Client: My target is a CARDB domain-containing protein from Rhodocytophaga, possibly just one domain of it: MGLGLMCSLSALCQTTVVGKSNRIYVKVSKEPPAQKAELSYSRVIFKDPNKNQSIDPAEETTVDFTVMNEGKAKSQNLLIKAYASNEIKGLVFANEITIEGLEPGKSKEISIPVTGTRSLEAGTANIIVEIRQEYEYDPDQIEINVLTEELKN

The starting design is an 89-residue minibinder: MSKADRLLRLAMRLAKKFTELVMANLKAEPRDITEEFGRQHGVRFSDRQMRKAEKSIRRFRREGQGEEAQDILTFELQQVLFSALMAQN

In silico complex, binder last:
């Protein structure tokens, strides 16, 4: 009657176990790993109203992307901020935002404002978008490079 | 104009051509398209850059090929091209 475990039938699987074994099983290495959220990022794009593929003075642009939870557990809340890793005068980023955690298999489109003031310096901005789960210390990063232009008289 | 500015502007022009090659070869392997583009334009891709380009191309094919999808592909390929051009110059 050593068949009990397979009681894929219902119930007794259990029982019948007896199926039900009294032995102590100490091989803990077989316990399933904890379910985790696993975030991925896609559809990264820079959007500018002037359609010249650069940040111009007095122009509000966005960096857009999609975040998806490909894991089996809901993610923590997401803290998202962007900055230029290289110094570009006149480049202004929105304040950090908080997004509710994503359920497994769900995605969200994110749009981060990036503004050039009238004092914008011409150059190449190395823009880093950091996405951090609120109780983790290490963020994920998206890196893009975008031209900036200066005011011309 | 700095080296980075010149190479990013070049990457912007090349990315449009790269997208055109992808659209003209929708059934070819993404790696083969990427290697052919590199040969045509003198761009050497690292393994990581190859994988990024391939991922972008596979997603583009999977999710549709409308104008917005083309713009996204072009921007993603632009970033890969910029990285490759900076590394080889």
């Amino acid at each position: 009657m050593g068949l009990g475990l397979m009681c894929s039938l219902s119930a007794l699987c259990q029982t019948t176990v007896v199926g039900k074994s009294n032995r102590i099983y100490v091989k803990v290495s077989k316990e399933p790993p904890a379910q985790k959220a696993e975030l991925s990022y896609s559809r990264v794009i820079f959007k500018d109203p002037n359609k010249n593929q650069s940040i111009d003075p007095a122009e509000e642009t966005t960096v857009d992307f999609t975040v998806m939870n490909e894991g089996k557990a809901k993610s923590q809340n997401l803290l998202i901020k962007a900055y230029a890793s290289n110094e570009i005068k006149g480049l202004v980023f929105a304040n950090e935002i908080t997004i509710e955690g994503l359920e497994p298999g769900k995605s969200k489109e994110i749009s981060i404002p990036v503004t050039g003031t009238r004092s914008l310096e011409a150059g190449t901005a190395n823009i880093i978008v950091e996405i951090r789960q609120e109780y983790e210390y290490d963020p994920d990063q998206i890196e893009i490079n975008v031209l900036t232009e200066e005011l011309k008289n | 104009m700095s080296k980075a500015d010149r190479l990013l502007r070049l990457a912007m022009r090349l990315a449009k051509k790269f997208t055109e090659l992808v659209m003209a070869n929708l059934k070819a392997e993404p790696r083969d398209i990427t290697e052919e583009f590199g040969r045509q334009h003198g761009v050497r891709f690292s393994d990581r850059q190859m994988r990024k380009a391939e991922k972008s191309i596979r997603r583009f094919r999977r999710e549709g090929q409308g104008e917005e999808a083309q713009d996204i592909l072009t921007f993603e390929l632009q970033q890969v091209l910029f990285s490759a051009l900076m590394a080889q110059n």

Where do they meet?

Consultant: Mainly along two largely strand-forming stretches of the target, around Arg43 to Lys47 and Ile144 to Glu149. Binder helix 4 spans both, helix 1 lies by target Thr124 and Leu147, and helix 3 approaches target Arg43. All structures and outcomes here are computed, with no experimental confirmation.

Client: Does Met12→Tyr make a worse binder than the starting design?

Consultant: No, it is predicted to bind about the same. In helix 1, Met12 rests against target Gln53 and Leu147. Tyrosine keeps only Gln53, while binder Glu63 settles against target Arg43. The starting sequence remains the working design.

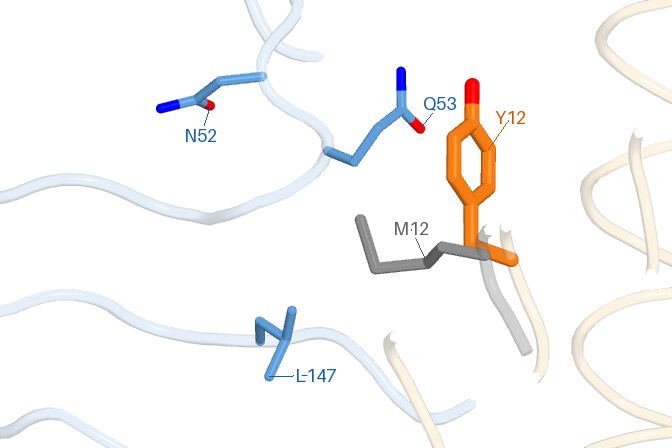
Met12→Tyr near target Gln53 and Leu147, with the old side chain gray, the new one orange and target residues blue. In every panel, a dashed line is a polar contact in that particular model; the discussion ignores those that don't recur across predictions.

Client: What is the expected outcome of Phe75→Trp?

Consultant: Probably greatly diminished binding. Phe75, in helix 4, nestles among target Val44, Ile45, Phe46 and Ile144. Tryptophan keeps the last three, reaches Val146 and hydrogen-bonds to the Val44 backbone. Despite those contacts, the larger ring may fit this hydrophobic patch poorly.

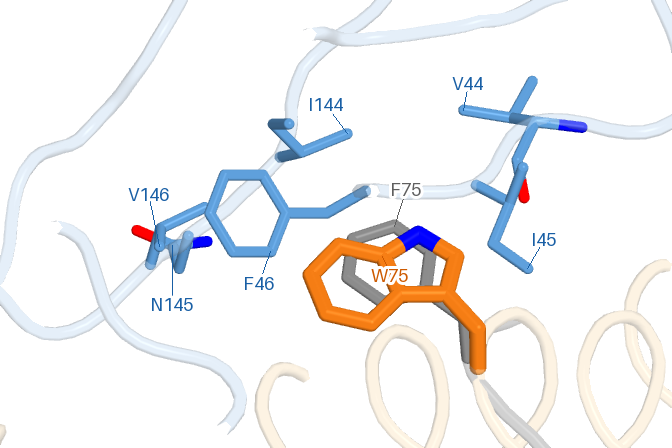
Phe75→Trp with target Val44, Ile45, Phe46, Ile144 and Val146.

Client: Would Arg59→Asp be a stronger or a weaker candidate?

Consultant: Stronger, by the prediction. Arg59 in helix 3 lies against target Arg43, putting two positive charges together. Aspartate only grazes target Ser42, so the gain plausibly comes from removing repulsion. Binder Lys55 also gains a hydrogen bond to the target's Tyr41 backbone, and binder Glu63 and Glu76 pack against target Arg43 and Val44, respectively. Asp59 joins the working design.

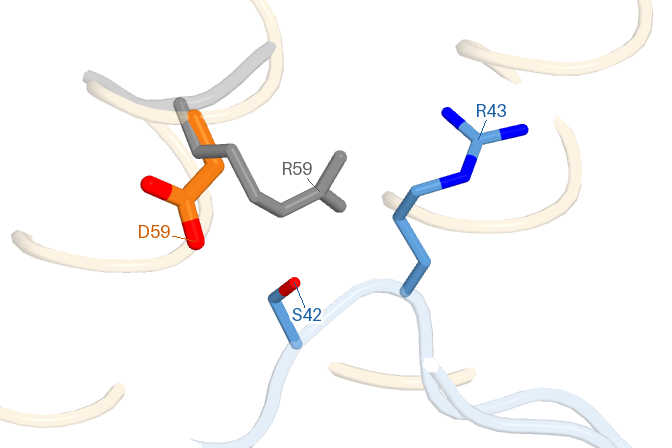
Arg59→Asp beside target Ser42 and Arg43.

Client: Is binding worse after Arg9→Tyr than in this new working design?

Consultant: No, modelled binding is about the same. This helix 1 position loses its salt bridge to target Glu149 but still touches Leu147, suggesting that the charge pair is dispensable. Ties are not carried forward, so Arg9 stays.

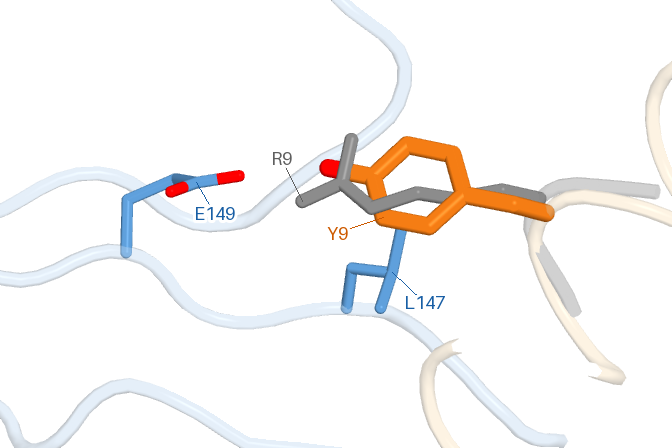
Arg9→Tyr near target Leu147 and Glu149.

Client: What should I expect from Asp5→Thr?

Consultant: Probably unchanged binding. Asp5 in helix 1 touches target Gly123 and Leu147 and hydrogen-bonds to both the backbone and side chain of Thr124. Threonine retains just the side-chain bond, while binder Leu8 picks up contact with Thr124.

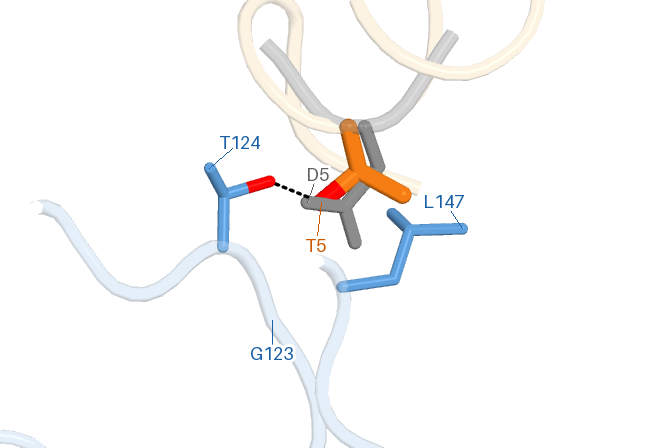
Asp5→Thr with target Gly123, Thr124 and Leu147.

Client: Would Asp5→Asn be stronger or weaker?

Consultant: Neither; it is predicted to be equivalent. The neutral amide loses the hydrogen bonds and merely brushes the same three target residues. Those bonds apparently add little, perhaps because water can replace them.

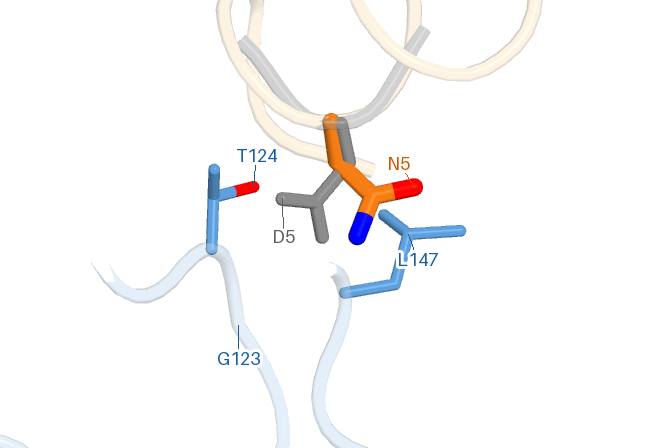
Asp5→Asn with target Gly123, Thr124 and Leu147.

Client: Does Phe82→Leu bind worse than the working design?

Consultant: Yes, it is predicted to bind worse. Either side chain at this helix 4 position lies against target Asn145, and the leucine design adds a salt bridge from binder Glu68 to target Lys47. The contacts don't explain the loss.

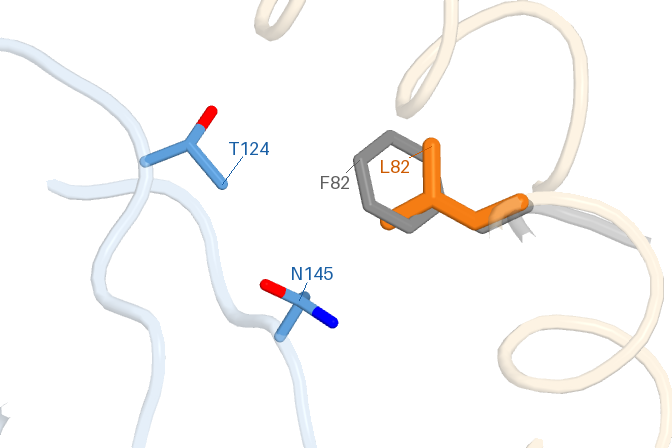
Phe82→Leu near target Thr124 and Asn145.

Client: What is the likely outcome of Asp5→Glu?

Consultant: Binding is expected to be unchanged. The longer acid rests against target Gly123, Thr124 and Leu147 without aspartate's hydrogen bonds, another sign that they are optional.

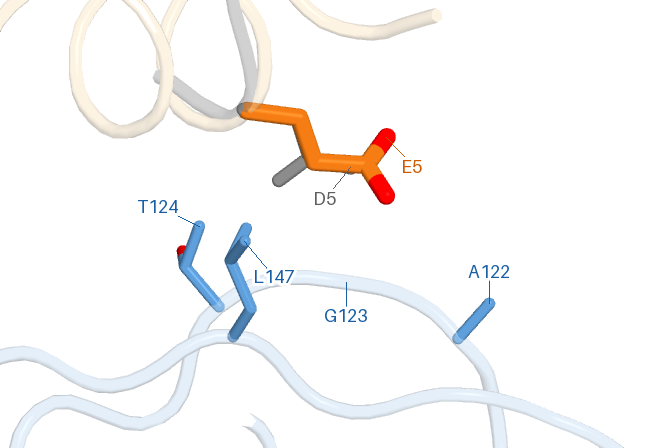
Asp5→Glu beside target Gly123, Thr124 and Leu147.

Client: Is Met12→Gln a stronger or a weaker candidate?

Consultant: Neither, in the prediction. Glutamine gives up target Leu147, stays against Gln53 and hydrogen-bonds to that residue's backbone. As with tyrosine, reaching Leu147 from here seems unnecessary.

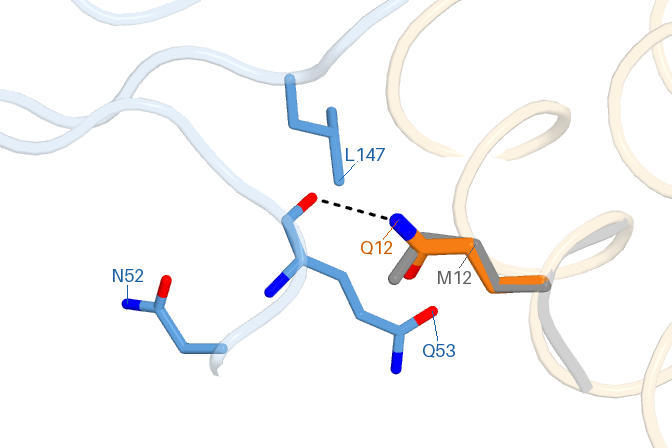
Met12→Gln near target Gln53 and Leu147.

Client: Is the binder worse after Phe75→Tyr?

Consultant: Yes, predicted binding is far worse. The ring keeps target Ile45 and Phe46 but loses Val44 and Ile144. The contacts that binder Lys55, Glu63 and Glu76 gained alongside Asp59 also vanish. A hydroxyl is costly to bury without a partner, and it may shift the ring and the surrounding interface.

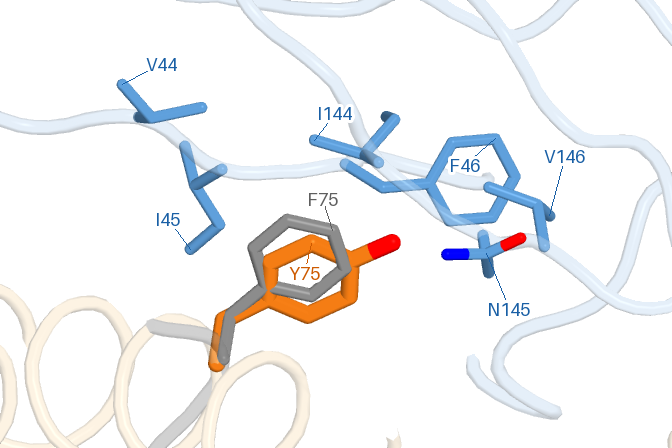
Phe75→Tyr with target Val44, Ile45, Phe46 and Ile144.

Client: What is expected of Asp71→Met?

Consultant: Probably unchanged binding. Both side chains at this helix 4 position only skim target Ile45, so the added hydrophobic surface seems to find little to cover.

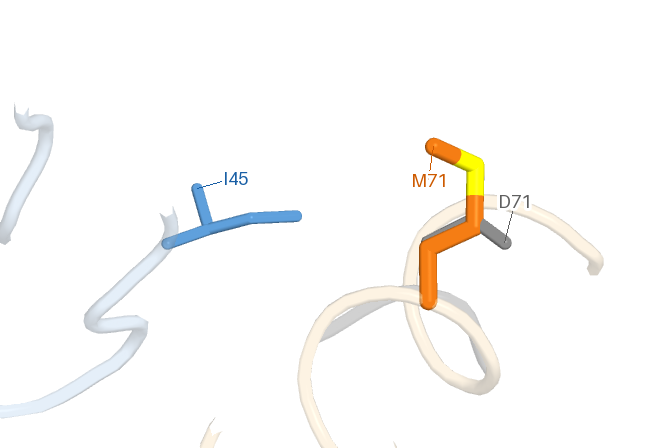
Asp71→Met beside target Ile45.

Client: Would Leu8→Arg make a stronger or a weaker design?

Consultant: Much weaker, as modelled. Leu8 in helix 1 lies along target Asn145, Val146 and Leu147. Arginine hydrogen-bonds to the Asn145 backbone but loses Val146, and binder Asp5 loses its bond to the target's Thr124 backbone. Since other designs shed that bond harmlessly, the likelier cause is a long, charged side chain where compact nonpolar packing belongs.

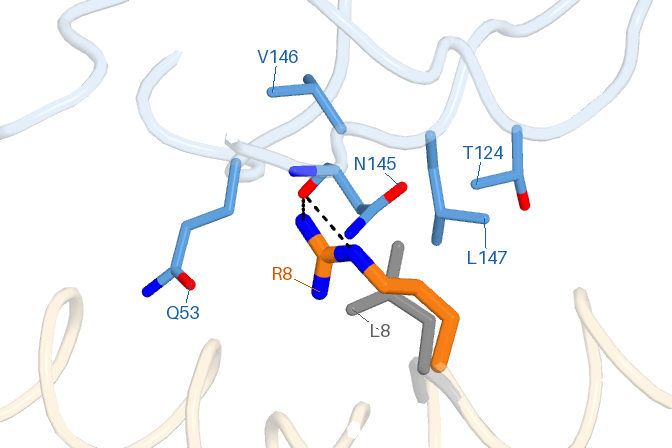
Leu8→Arg with target Asn145, Val146 and Leu147.

Client: Does Arg39→Ala leave the binder worse than the working design?

Consultant: No, it is predicted to bind better. Neither residue at this helix 2 position makes lasting contact with the target, so the contacts offer no explanation. An indirect effect on the binder's fold or charge is possible. Ala39 joins Asp59 in the working design.

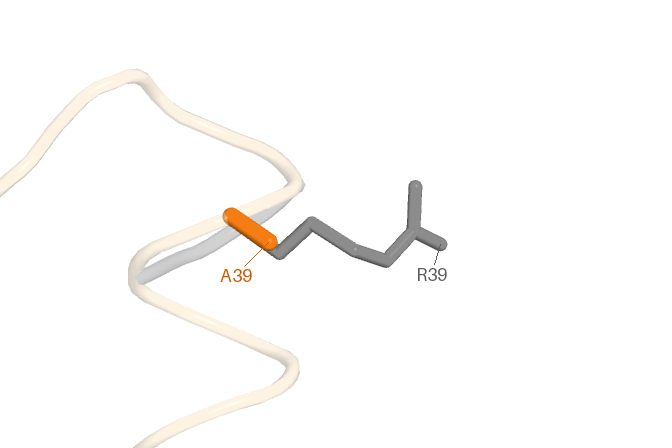
Arg39→Ala, with no target residue near enough to be drawn.

Client: What outcome is expected for Phe75→Met?

Consultant: Probably sharply diminished binding. Methionine touches target Ile45, Phe46 and Ile144 but misses Val44. Binder Glu76 also stops packing against Val44, and binder Lys55 loses its bond to target Tyr41. New packing and a hydrogen bond between binder Gln79 and target Asn145 do not compensate. Hydrophobicity alone seems insufficient without the phenyl ring's shape.

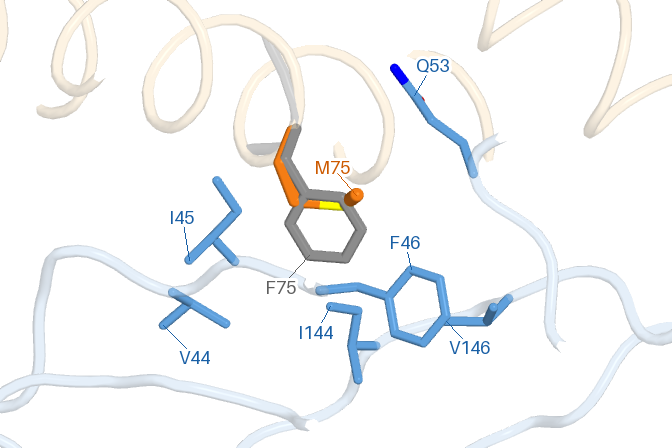
Phe75→Met with target Val44, Ile45, Phe46 and Ile144.

Client: Would Phe82→Val be stronger or weaker?

Consultant: Neither; computed binding is equivalent. The small, branched side chain still meets target Asn145, so an aromatic ring appears not to be required here.

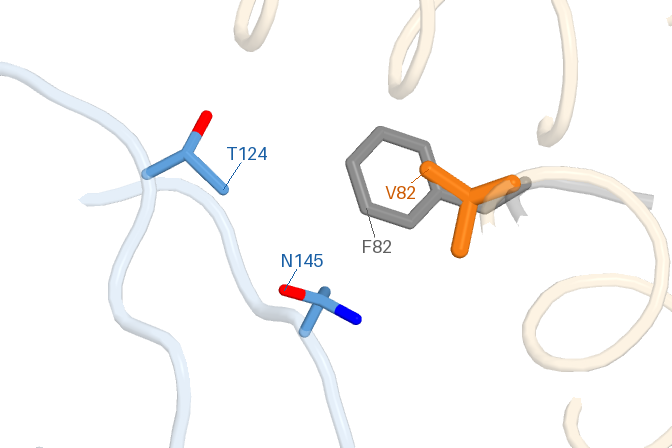
Phe82→Val near target Thr124 and Asn145.

Client: Is Phe82→Trp a worse binder than the working design?

Consultant: Yes, it is predicted to be worse, although it too rests on target Asn145. With leucine worse and valine tolerated, neither size nor contacts account for the pattern.

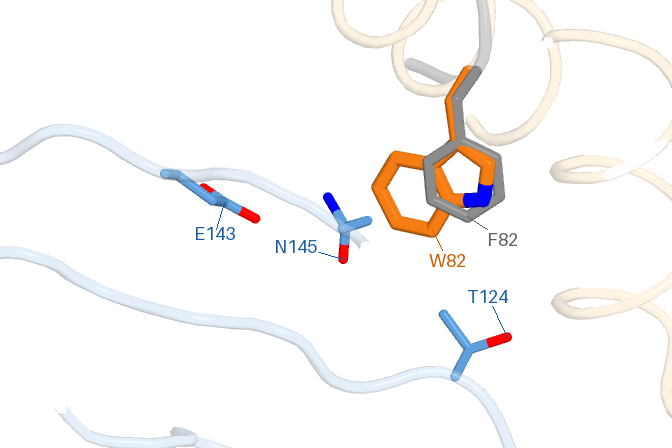
Phe82→Trp near target Thr124, Glu143 and Asn145.

Client: Which design is best overall?

Consultant: Arg39→Ala/Arg59→Asp, which has a confidently modelled interface and is predicted to bind far better than the start: MSKADRLLRLAMRLAKKFTELVMANLKAEPRDITEEFGAQHGVRFSDRQMRKAEKSIRDFRREGQGEEAQDILTFELQQVLFSALMAQN

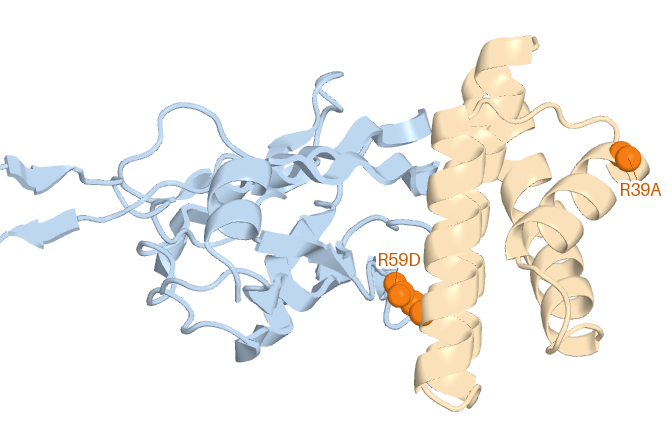
The final complex, with the target pale blue, the binder pale orange and Arg39→Ala/Arg59→Asp as orange spheres.

Client: What does this target want from a binder?

Consultant: The predictions favor two nonpolar anchors: Phe75 against target Val44, Ile45, Phe46 and Ile144, and Leu8 along target Asn145 to Leu147. Around them, binder Ile72 covers target Arg43 and Ile45, while binder Glu76 and Gln79 hydrogen-bond to the target's backbone, though no mutation tests those three.

Near target Arg43, they favor an acidic binder surface, with Asp59 replacing a like charge and Glu63 and Glu68 forming salt bridges. They also prefer alanine to arginine at binder position 39, and phenylalanine or valine at 82. Binder positions 5, 9, 12 and 71 tolerate the substitutions tried.

The choices they disfavor are tryptophan, tyrosine or methionine at 75, arginine at 8 or 59, and leucine or tryptophan at 82. An extra hydrogen bond does not rescue predicted binding when either anchor is replaced.